# Designing a minibinder against a Halomicrobium PadR-like regulator

The target is a PadR-like family transcriptional regulator from Halomicrobium.

Target sequence: MTRDKSERHGQTATESDVTHRLESVLDLTGFQRDVLLVIVDSDETWPSGAAITRSFERIWHTEINRSRVYQNLDKLQEQGFVTTYPIDGRTKGYSLTDHGENAMLAYRRWMLSCLSNDHADATASGT

Starting binder: DLSELREALDRLVEAIQNNDDVADIARLLDELRDALRAAREADDSDDEEDRPFFQFAFRFYFVARWELRYLEARNS

Co-folded model of the target and the binder:
């Protein structure tokens, strides 16, 4: 098998690629990571911004600023983590892109690896 | 008070590490969710920047739900 330019497309995940994807998630704000996790958790393929907001409110038992949710969805779309689908004339659904899904899979693996030694406590640096 | 949240997280972590039955892991996930809600509702003097453990437990809850869906799909 030749190692021509076809291998530069990154079809095989490497340690460097997995590390880069994890770092892209860890560089997000905590709220942006929370938004992605809510999307992953959704029973809907294309949860709307309102559905995402309700999921936050259900878990936290508190009102969440909808504008903050939408601003961060826009940023996540701009950064290539999410894409949109028009549900109707005024409502968009959100889902992870391939990049977003691969990045969140790296994040999941990292979070679960914390089970080997310790769960995060108050001394963990904001994770 | 975060002690109940820590206990709920510890039980879930232990159950996942021990490969406990999927139904038991699902029950412990529900208990963690309830503990997250209780801890948030009790927060009257701290802001979210001062509670990194709560933020980690919140994110871990969703990660563990995702892992449970994977386990359910593999196991029957």
């Amino acid at each position: 098998m030749t190692r021509d330019k076809s291998e530069r497309h990154g079809q095989t995940a490497t340690e460097s690629d997995v590390t880069h994807r994890l770092e892209s998630v860890l560089d997000l704000t905590g709220f942006q990571r929370d938004v992605l996790l809510v999307i992953v958790d959704s029973d809907e393929t294309w949860p709307s911004g309102a559905a995402i907001t309700r999921s936050f409110e259900r878990i936290w038992h508190t009102e969440i600023n909808r504008s903050r949710v939408y601003q961060n969805l826009d940023k996540l779309q701009e950064q290539g983590f999410v894409t949109t689908y028009p549900i109707d004339g005024r409502t968009k659904g959100y889902s992870l892109t391939d990049h977003g899904e691969n990045a969140m899979l790296a994040y999941r693996r990292w979070m679960l690896s914390c089970l080997s030694n310790d769960h995060a406590d108050a001394t963990a640096s904001g994770t | 008070d975060l002690s109940e949240l820590r206990e709920a997280l510890d039980r879930l972590v232990e159950a996942i590490q021990n490969n406990d039955d999927v139904a038991d892991i699902a029950r412990l996930l529900d208990e963690l969710r309830d503990a997250l809600r209780a801890a948030r509702e009790a927060d009257d003097s701290d802001d979210e920047e001062d509670r990194p453990f709560f933020q980690f437990a919140f994110r871990f809850y969703f990660v563990a739900r995702w892992e449970l869906r994977y386990l359910e799909a593999r196991n029957s």

All structures here are computer models, and all binding outcomes are predictions drawn from them rather than measurements.

## R37K and R65H

Predicted target engagement falls sharply with R37K and R65H, relative to the starting binder, the first incumbent. Binder R37, in helix 2, hydrogen-bonds to target H61, while R65, in helix 3, forms a salt bridge with target D41. The variant cannot be placed reliably on the target. A shorter, mostly neutral histidine would struggle to keep that salt bridge, but either mutation could be responsible.

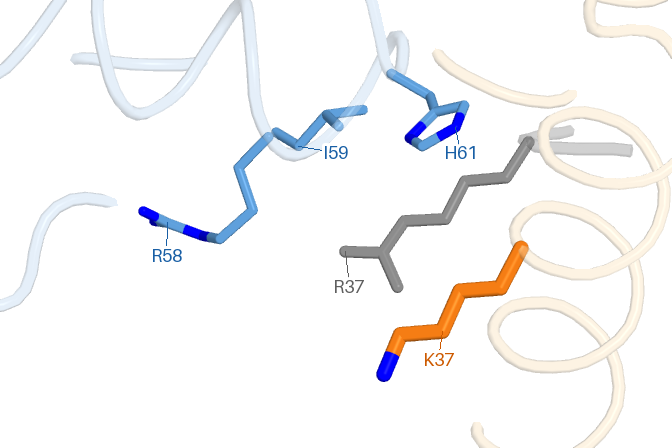
R37K near target R58, I59 and H61, with the old side chain gray, the new one orange and target residues blue. In every panel, a dashed line is a polar contact in that particular model; a bond that most other predictions lack is treated as absent in the text.

## E14D and R37H

Together, E14D and R37H yield a binder predicted to match the incumbent, which stays. Binder H37 still rests against target H61 but lacks the arginine's hydrogen bond. In helix 1, D14 gains a hydrogen bond to target H119 as binder D10 loses its own, so these small changes may cancel.

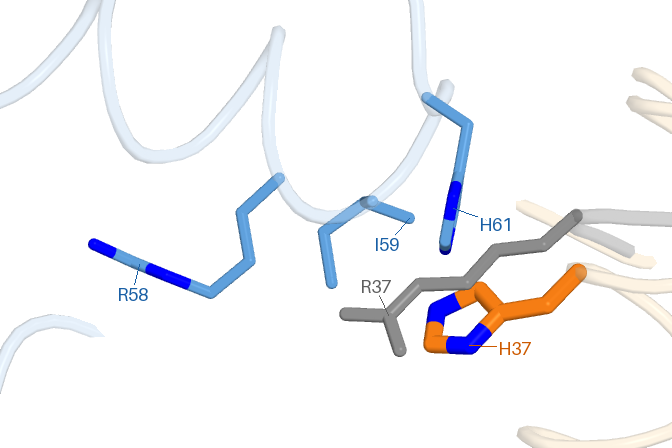
R37H beside target R58, I59 and H61.

## F54L and F56Y

Computationally, the variant carrying F54L and F56Y binds more favorably and becomes the incumbent. Both positions lie in helix 3. L54 gives up the phenylalanine's contact with target W60, Y56 keeps a ring against target M111, and binder Q17 now meets target S116. These contacts do not clearly explain the gain.

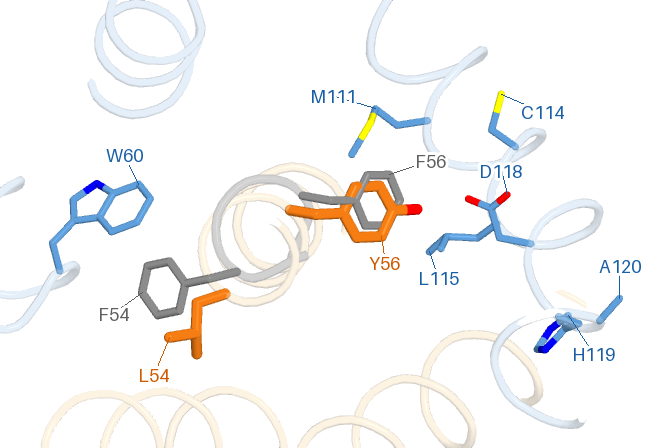
F54L and F56Y with target W60, M111, L115 and nearby residues.

## Y56L and F60N

Y56L with F60N likely makes a far poorer binder, and the pair is discarded. The incumbent's Y56 touches target M111, and its F60 covers target M111, L112 and L115. The variant has no dependable modeled complex. Placing a polar amide on this hydrophobic patch is a plausible cause, though the lost ring at 56 may contribute.

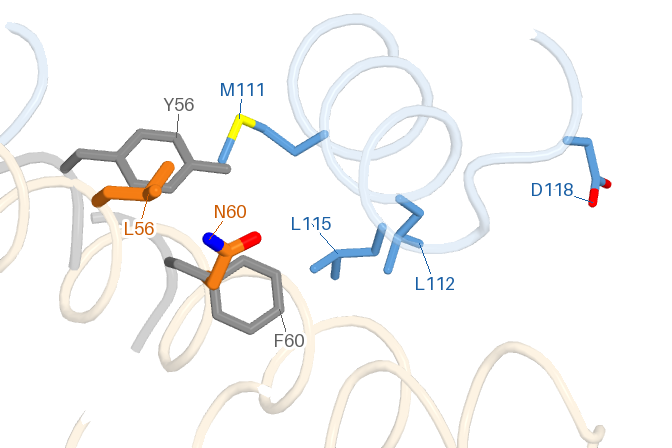
Y56L and F60N near target M111, L112, L115 and D118.

## V13Y and V63W

For the V13Y and V63W variant, expected binding is much weaker, so the incumbent stands. Binder V13 lies against target L115, and V63 fits among target R108, M111 and L112. With large aromatics at both sites, the model finds no convincing arrangement, which suggests crowding at one or both.

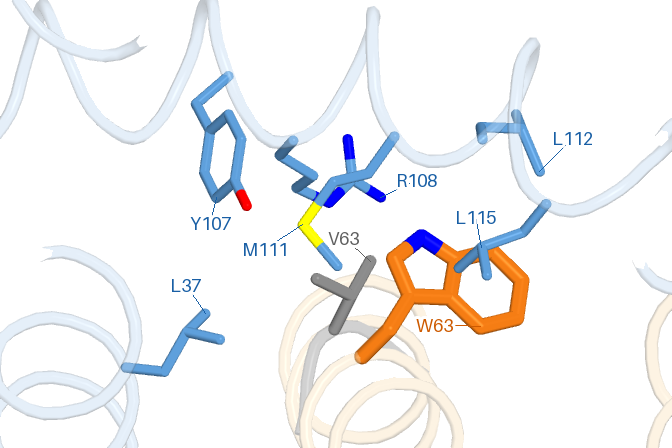
V63W among target L37, Y107, R108, M111, L112 and L115.

## V13G and S76Q

With V13G and S76Q, predicted binding is enhanced, and both are carried forward. Binder G13 only grazes target L115, which the valine contacted, while the terminal residue 76 makes no lasting target contact in either form. Removing bulk might let helix 1 settle differently, but the contacts offer no direct explanation.

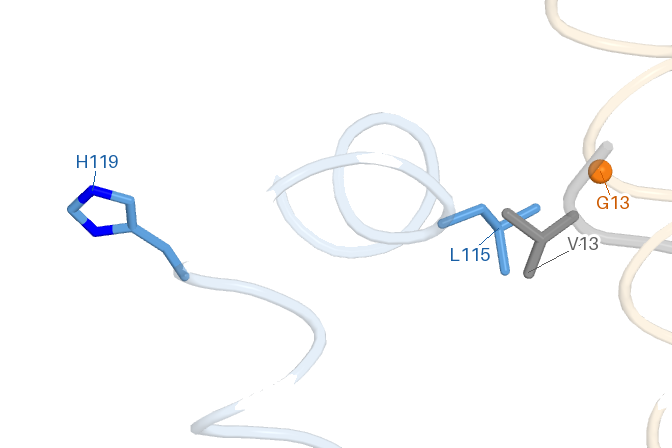
V13G near target L115 and H119.

## R37F and F62H

Modeled engagement is greatly reduced by R37F and F62H, and neither is kept. F37 loses the arginine's hold on target H61. In helix 3, H62 retains the phenylalanine's neighbors, target L37, D41 and I59, and adds a hydrogen bond to D41, while binder R59 loses touch with target G30. The new bond may not repay the cost of putting a polar ring beside aliphatic side chains, although the loss at 37 could matter too.

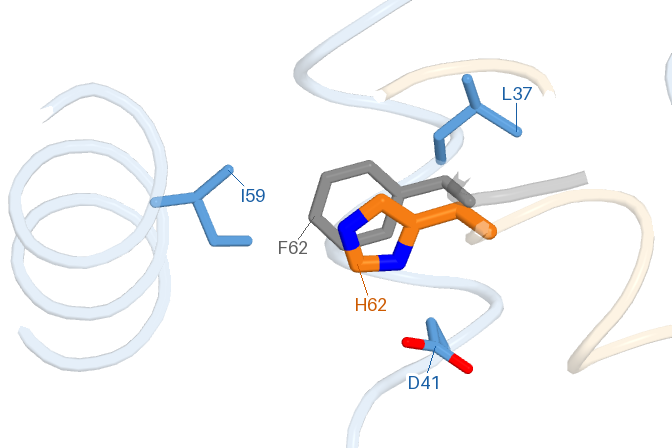
F62H against target L37, D41 and I59.

## R37H and Y70D

Applied to the incumbent, R37H and Y70D yield a binder predicted to be tighter, which replaces it. H37 again stays against target H61 without a hydrogen bond. Near the end of helix 3, a tyrosine that only brushed target R108 becomes an aspartate that forms a salt bridge with it. Binder E67 also reaches R108, and Y56 reaches target A120. Since R37H was part of a neutral pair earlier, the new charge pairing is the likelier source of the gain.

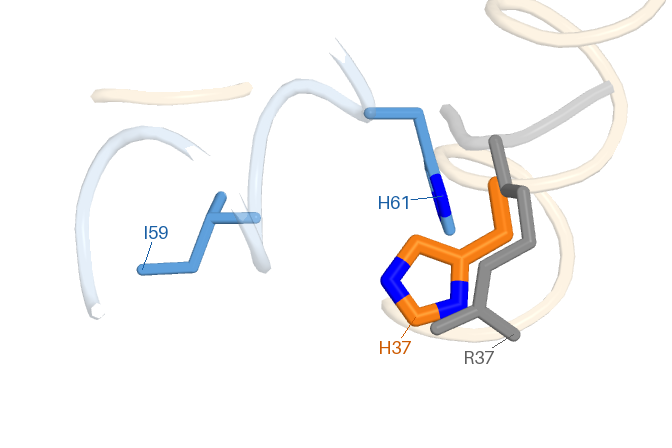
R37H next to target I59 and H61.

## Q17M and F62M

The Q17M and F62M variant binds comparably in the computation and is not adopted. In helix 1, M17 trades a hydrogen bond to the backbone of target L112 for contact with target S116. M62 preserves the contacts with target L37, D41 and I59 and extends to V38, suggesting that this site accepts a flexible hydrophobic chain in place of a ring.

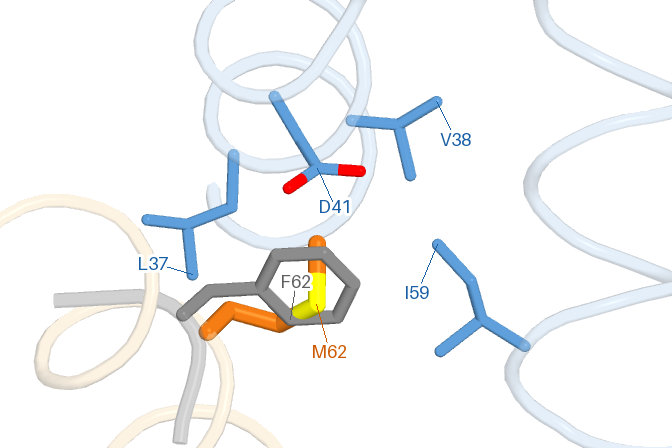
F62M among target L37, V38, D41 and I59.

## Q17N and Y56F

Q17N with Y56F is likely on par with the incumbent, which remains. N17 likewise exchanges the backbone bond to target L112 for contact with S116. F56 keeps target M111 and A120 and spreads onto C114, L115 and T123. The broader contact brings no net gain, and the tyrosine's hydroxyl appears dispensable here.

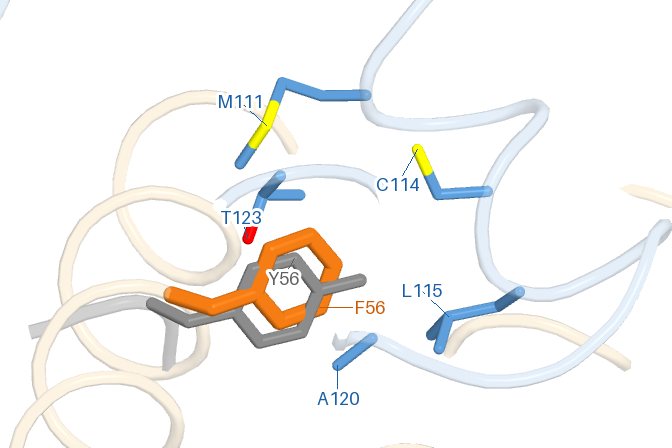
Y56F with target M111, C114, L115, A120 and T123.

## F62N and V63D

With F62N and V63D, binding is expected to be far weaker, and the variant is dropped. Binder F62 covers target L37 and I59 beside D41, while V63 nestles against target Y107, R108, M111 and L112. No trustworthy complex emerges once both turn polar. Even with R108 nearby, stripping water from an amide and a carboxylate in such hydrophobic surroundings is probably too costly.

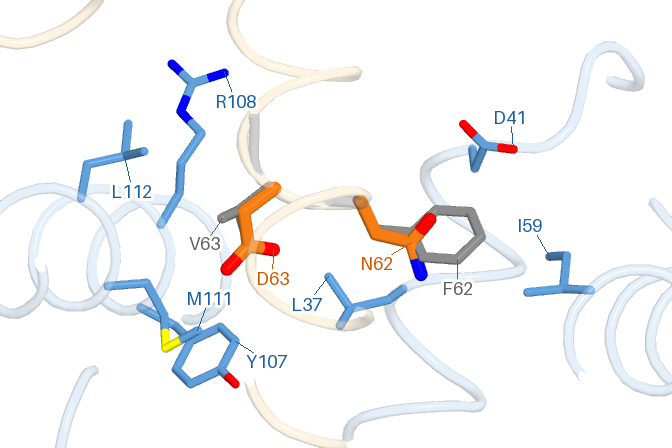
F62N and V63D, laid onto the earlier design's pose, near target L37, D41, I59, R108, M111 and L112.

## H37Q and F62Y

H37Q and F62Y leave predicted binding preserved, and the incumbent is unchanged. Q37 maintains contact with target H61, and Y62 has the same target neighbors as the phenylalanine: L37, D41 and I59. Tyrosine retains a broad hydrophobic face, which may be why the site tolerates its hydroxyl.

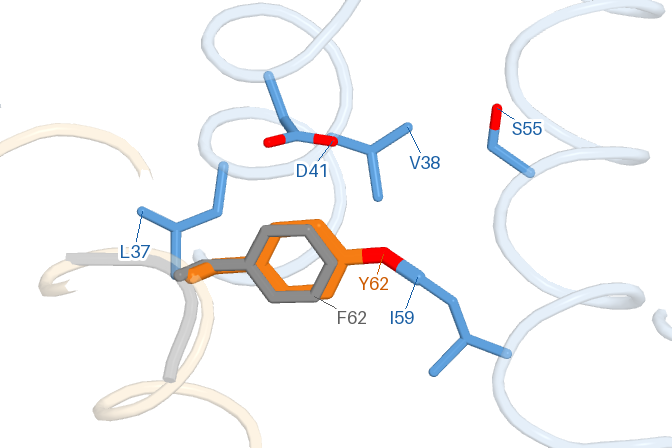
F62Y with target L37, V38, D41, S55 and I59.

## F60W and W66T

Predicted engagement with F60W and W66T is comparable to the incumbent's, and neither is retained. Binder W60 adds target L115 to its contacts with M111 and L112. One and a half turns along helix 3, the small T66 keeps target V40 and R108 but loses M104 and L105. Elsewhere, helix 2 gains contacts with target R58 and I59, while binder I16 and Q17 release target L112. Gains may be offsetting losses, so the tryptophan at 66 is not necessarily idle.

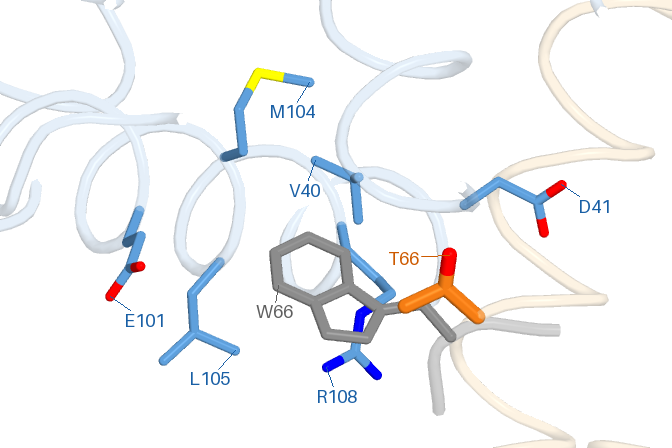
W66T near target V40, D41, E101, M104, L105 and R108.

## R40M and R59P

R40M and R59P give a much looser binder in the prediction and are set aside. In helix 2, M40 scarcely reaches target W60, where the arginine rested. Binder R59 forms a salt bridge with target D34, hydrogen-bonds to the backbone of G30 and touches L37, despite the like charge of target R33 nearby. P59 loses all of this and meets only target M111. Proline also lacks a backbone NH and may distort helix 3, making it the stronger suspect.

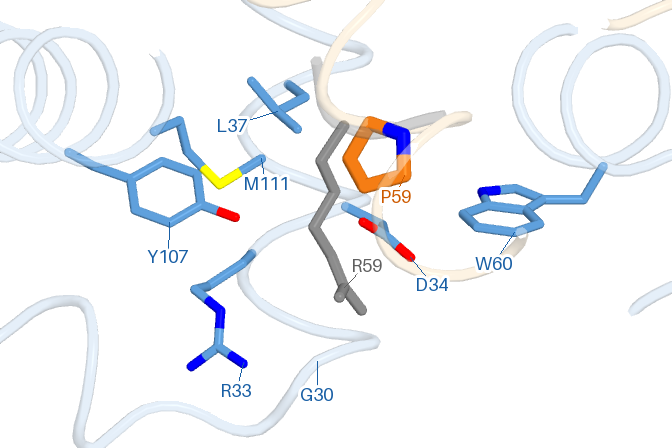
R59P with target G30, R33, D34, L37 and M111 among the surrounding residues.

## F60M and F62L

Computationally, F60M and F62L improve binding, and this variant becomes the incumbent. M60 keeps target M111 and exchanges L112 for L115, while L62 holds target L37, D41 and I59. Binder L12 now meets target L115, and H37 hydrogen-bonds to the backbone of target R58 and I59, though I16 and Q17 lose target L112 and Y56 loses A120. Slimmer hydrophobic side chains may let the helices seat better, but neither mutation is tested alone.

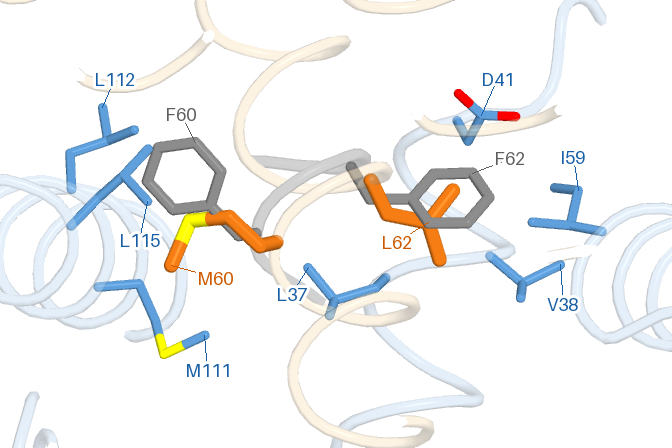
F60M and F62L against target L37, V38, D41, I59, M111, L112 and L115.

## D10G and L32F

D10G with L32F likely makes a poorer binder, and the incumbent stays. Neither position, in helices 1 and 2 respectively, contacts the target consistently before or after. Yet binder L12 loses target L115, H37 its bond to target R58, and R40 target H61, while R59 regains target G30. The effect seems indirect, perhaps a shift in the binder's own helical packing.

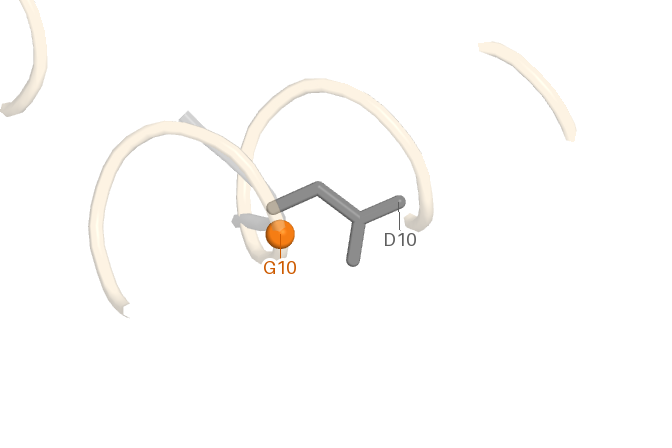
D10G, with no target residue close enough to be drawn.

## D10G and Q17L

For D10G with Q17L, expected binding is level with the incumbent's, and the pair is not kept. G10 just skims target H119, and L17 makes fuller contact with target S116 than the glutamine did. Binder Y56 gains a hydrogen bond to target D118, while R51 leaves target W60. This points to L32F as the previous variant's liability, unless Q17L masks a cost of the glycine.

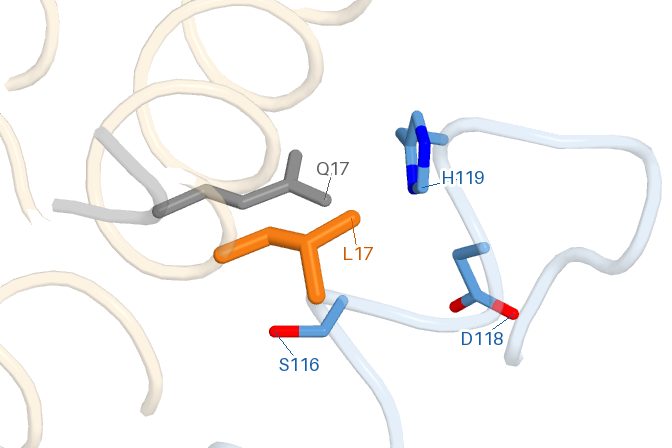
Q17L near target S116, D118 and H119.

## V63L and E67L

With V63L and E67L, modeled binding is preserved, leaving the incumbent in place. L63 keeps target L37, R108, M111 and L112 and adds Y107. L67 still lies against target R108 and L112 but cannot form the glutamate's salt bridge with R108. Position 63 appears to accept a modestly larger aliphatic group, whose added contact may balance the lost charge pair.

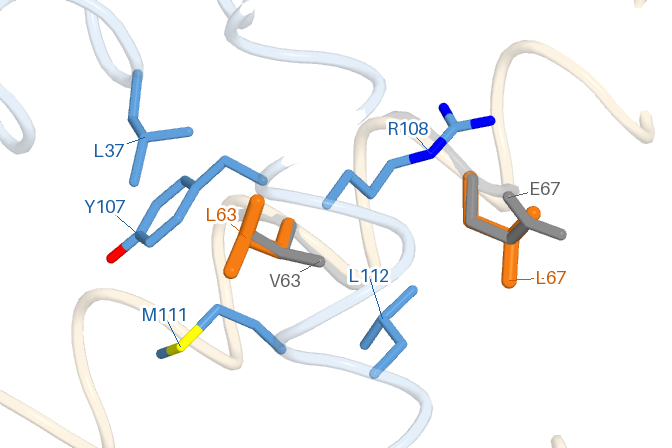
V63L and E67L against target L37, Y107, R108, M111 and L112.

## The final design

The best design is the incumbent established by F60M and F62L, which also carries V13G, R37H, F54L, F56Y, Y70D and S76Q. It is predicted to bind far better than the starting binder, and its interface is modeled with confidence.

Final binder: DLSELREALDRLGEAIQNNDDVADIARLLDELRDALHAAREADDSDDEEDRPFLQYAFRMYLVARWELRDLEARNQ

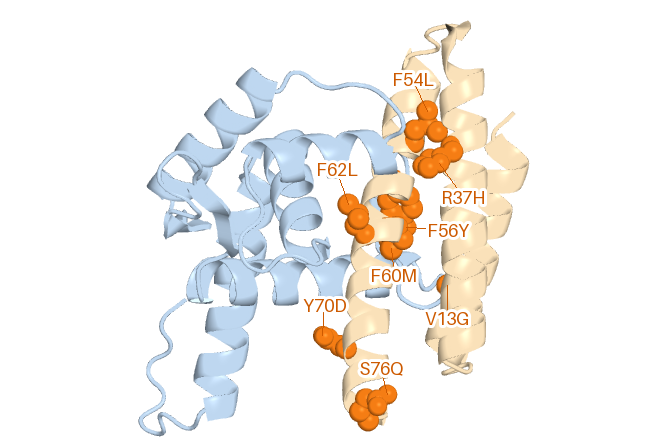
The final complex, with the target pale blue, the binder pale orange and side chains that differ from the start as orange spheres.

## What the target wants from a binder

The predictions favor an interface carried by binder helix 3, with hydrophobic side chains at its center. Position 60 faces target M111 and L115 and takes methionine, phenylalanine or tryptophan. Position 62 faces target L37 and I59 and takes leucine, methionine, phenylalanine or tyrosine. The best design pairs M60 with L62. Position 63 suits valine or leucine, and an aromatic ring serves at 56. Binder F58, never varied, lies against target I59 and W60, and W66 covers target V40, M104 and L105.

Around this center, the models favor complementary charges: binder R59 for target D34, R65 for target D41, and E67 and D70 for target R108. From helix 2, histidine, glutamine or arginine at 37 can engage target H61, and R40 lies against target W60. In helix 1, glycine or valine at 13 is accommodated near target L115, and position 17 is permissive.

The changes to avoid, each inferred from paired mutations, are small polar or charged residues at 60, 62 and 63, large aromatics at 13 and 63, and proline at 59. R37K, R37F, R65H, R40M, Y56L and L32F also appear only in variants predicted to bind worse. Extra contacts alone do not reliably improve the predictions, which favor well-fitted hydrophobic groups bordered by matching charges.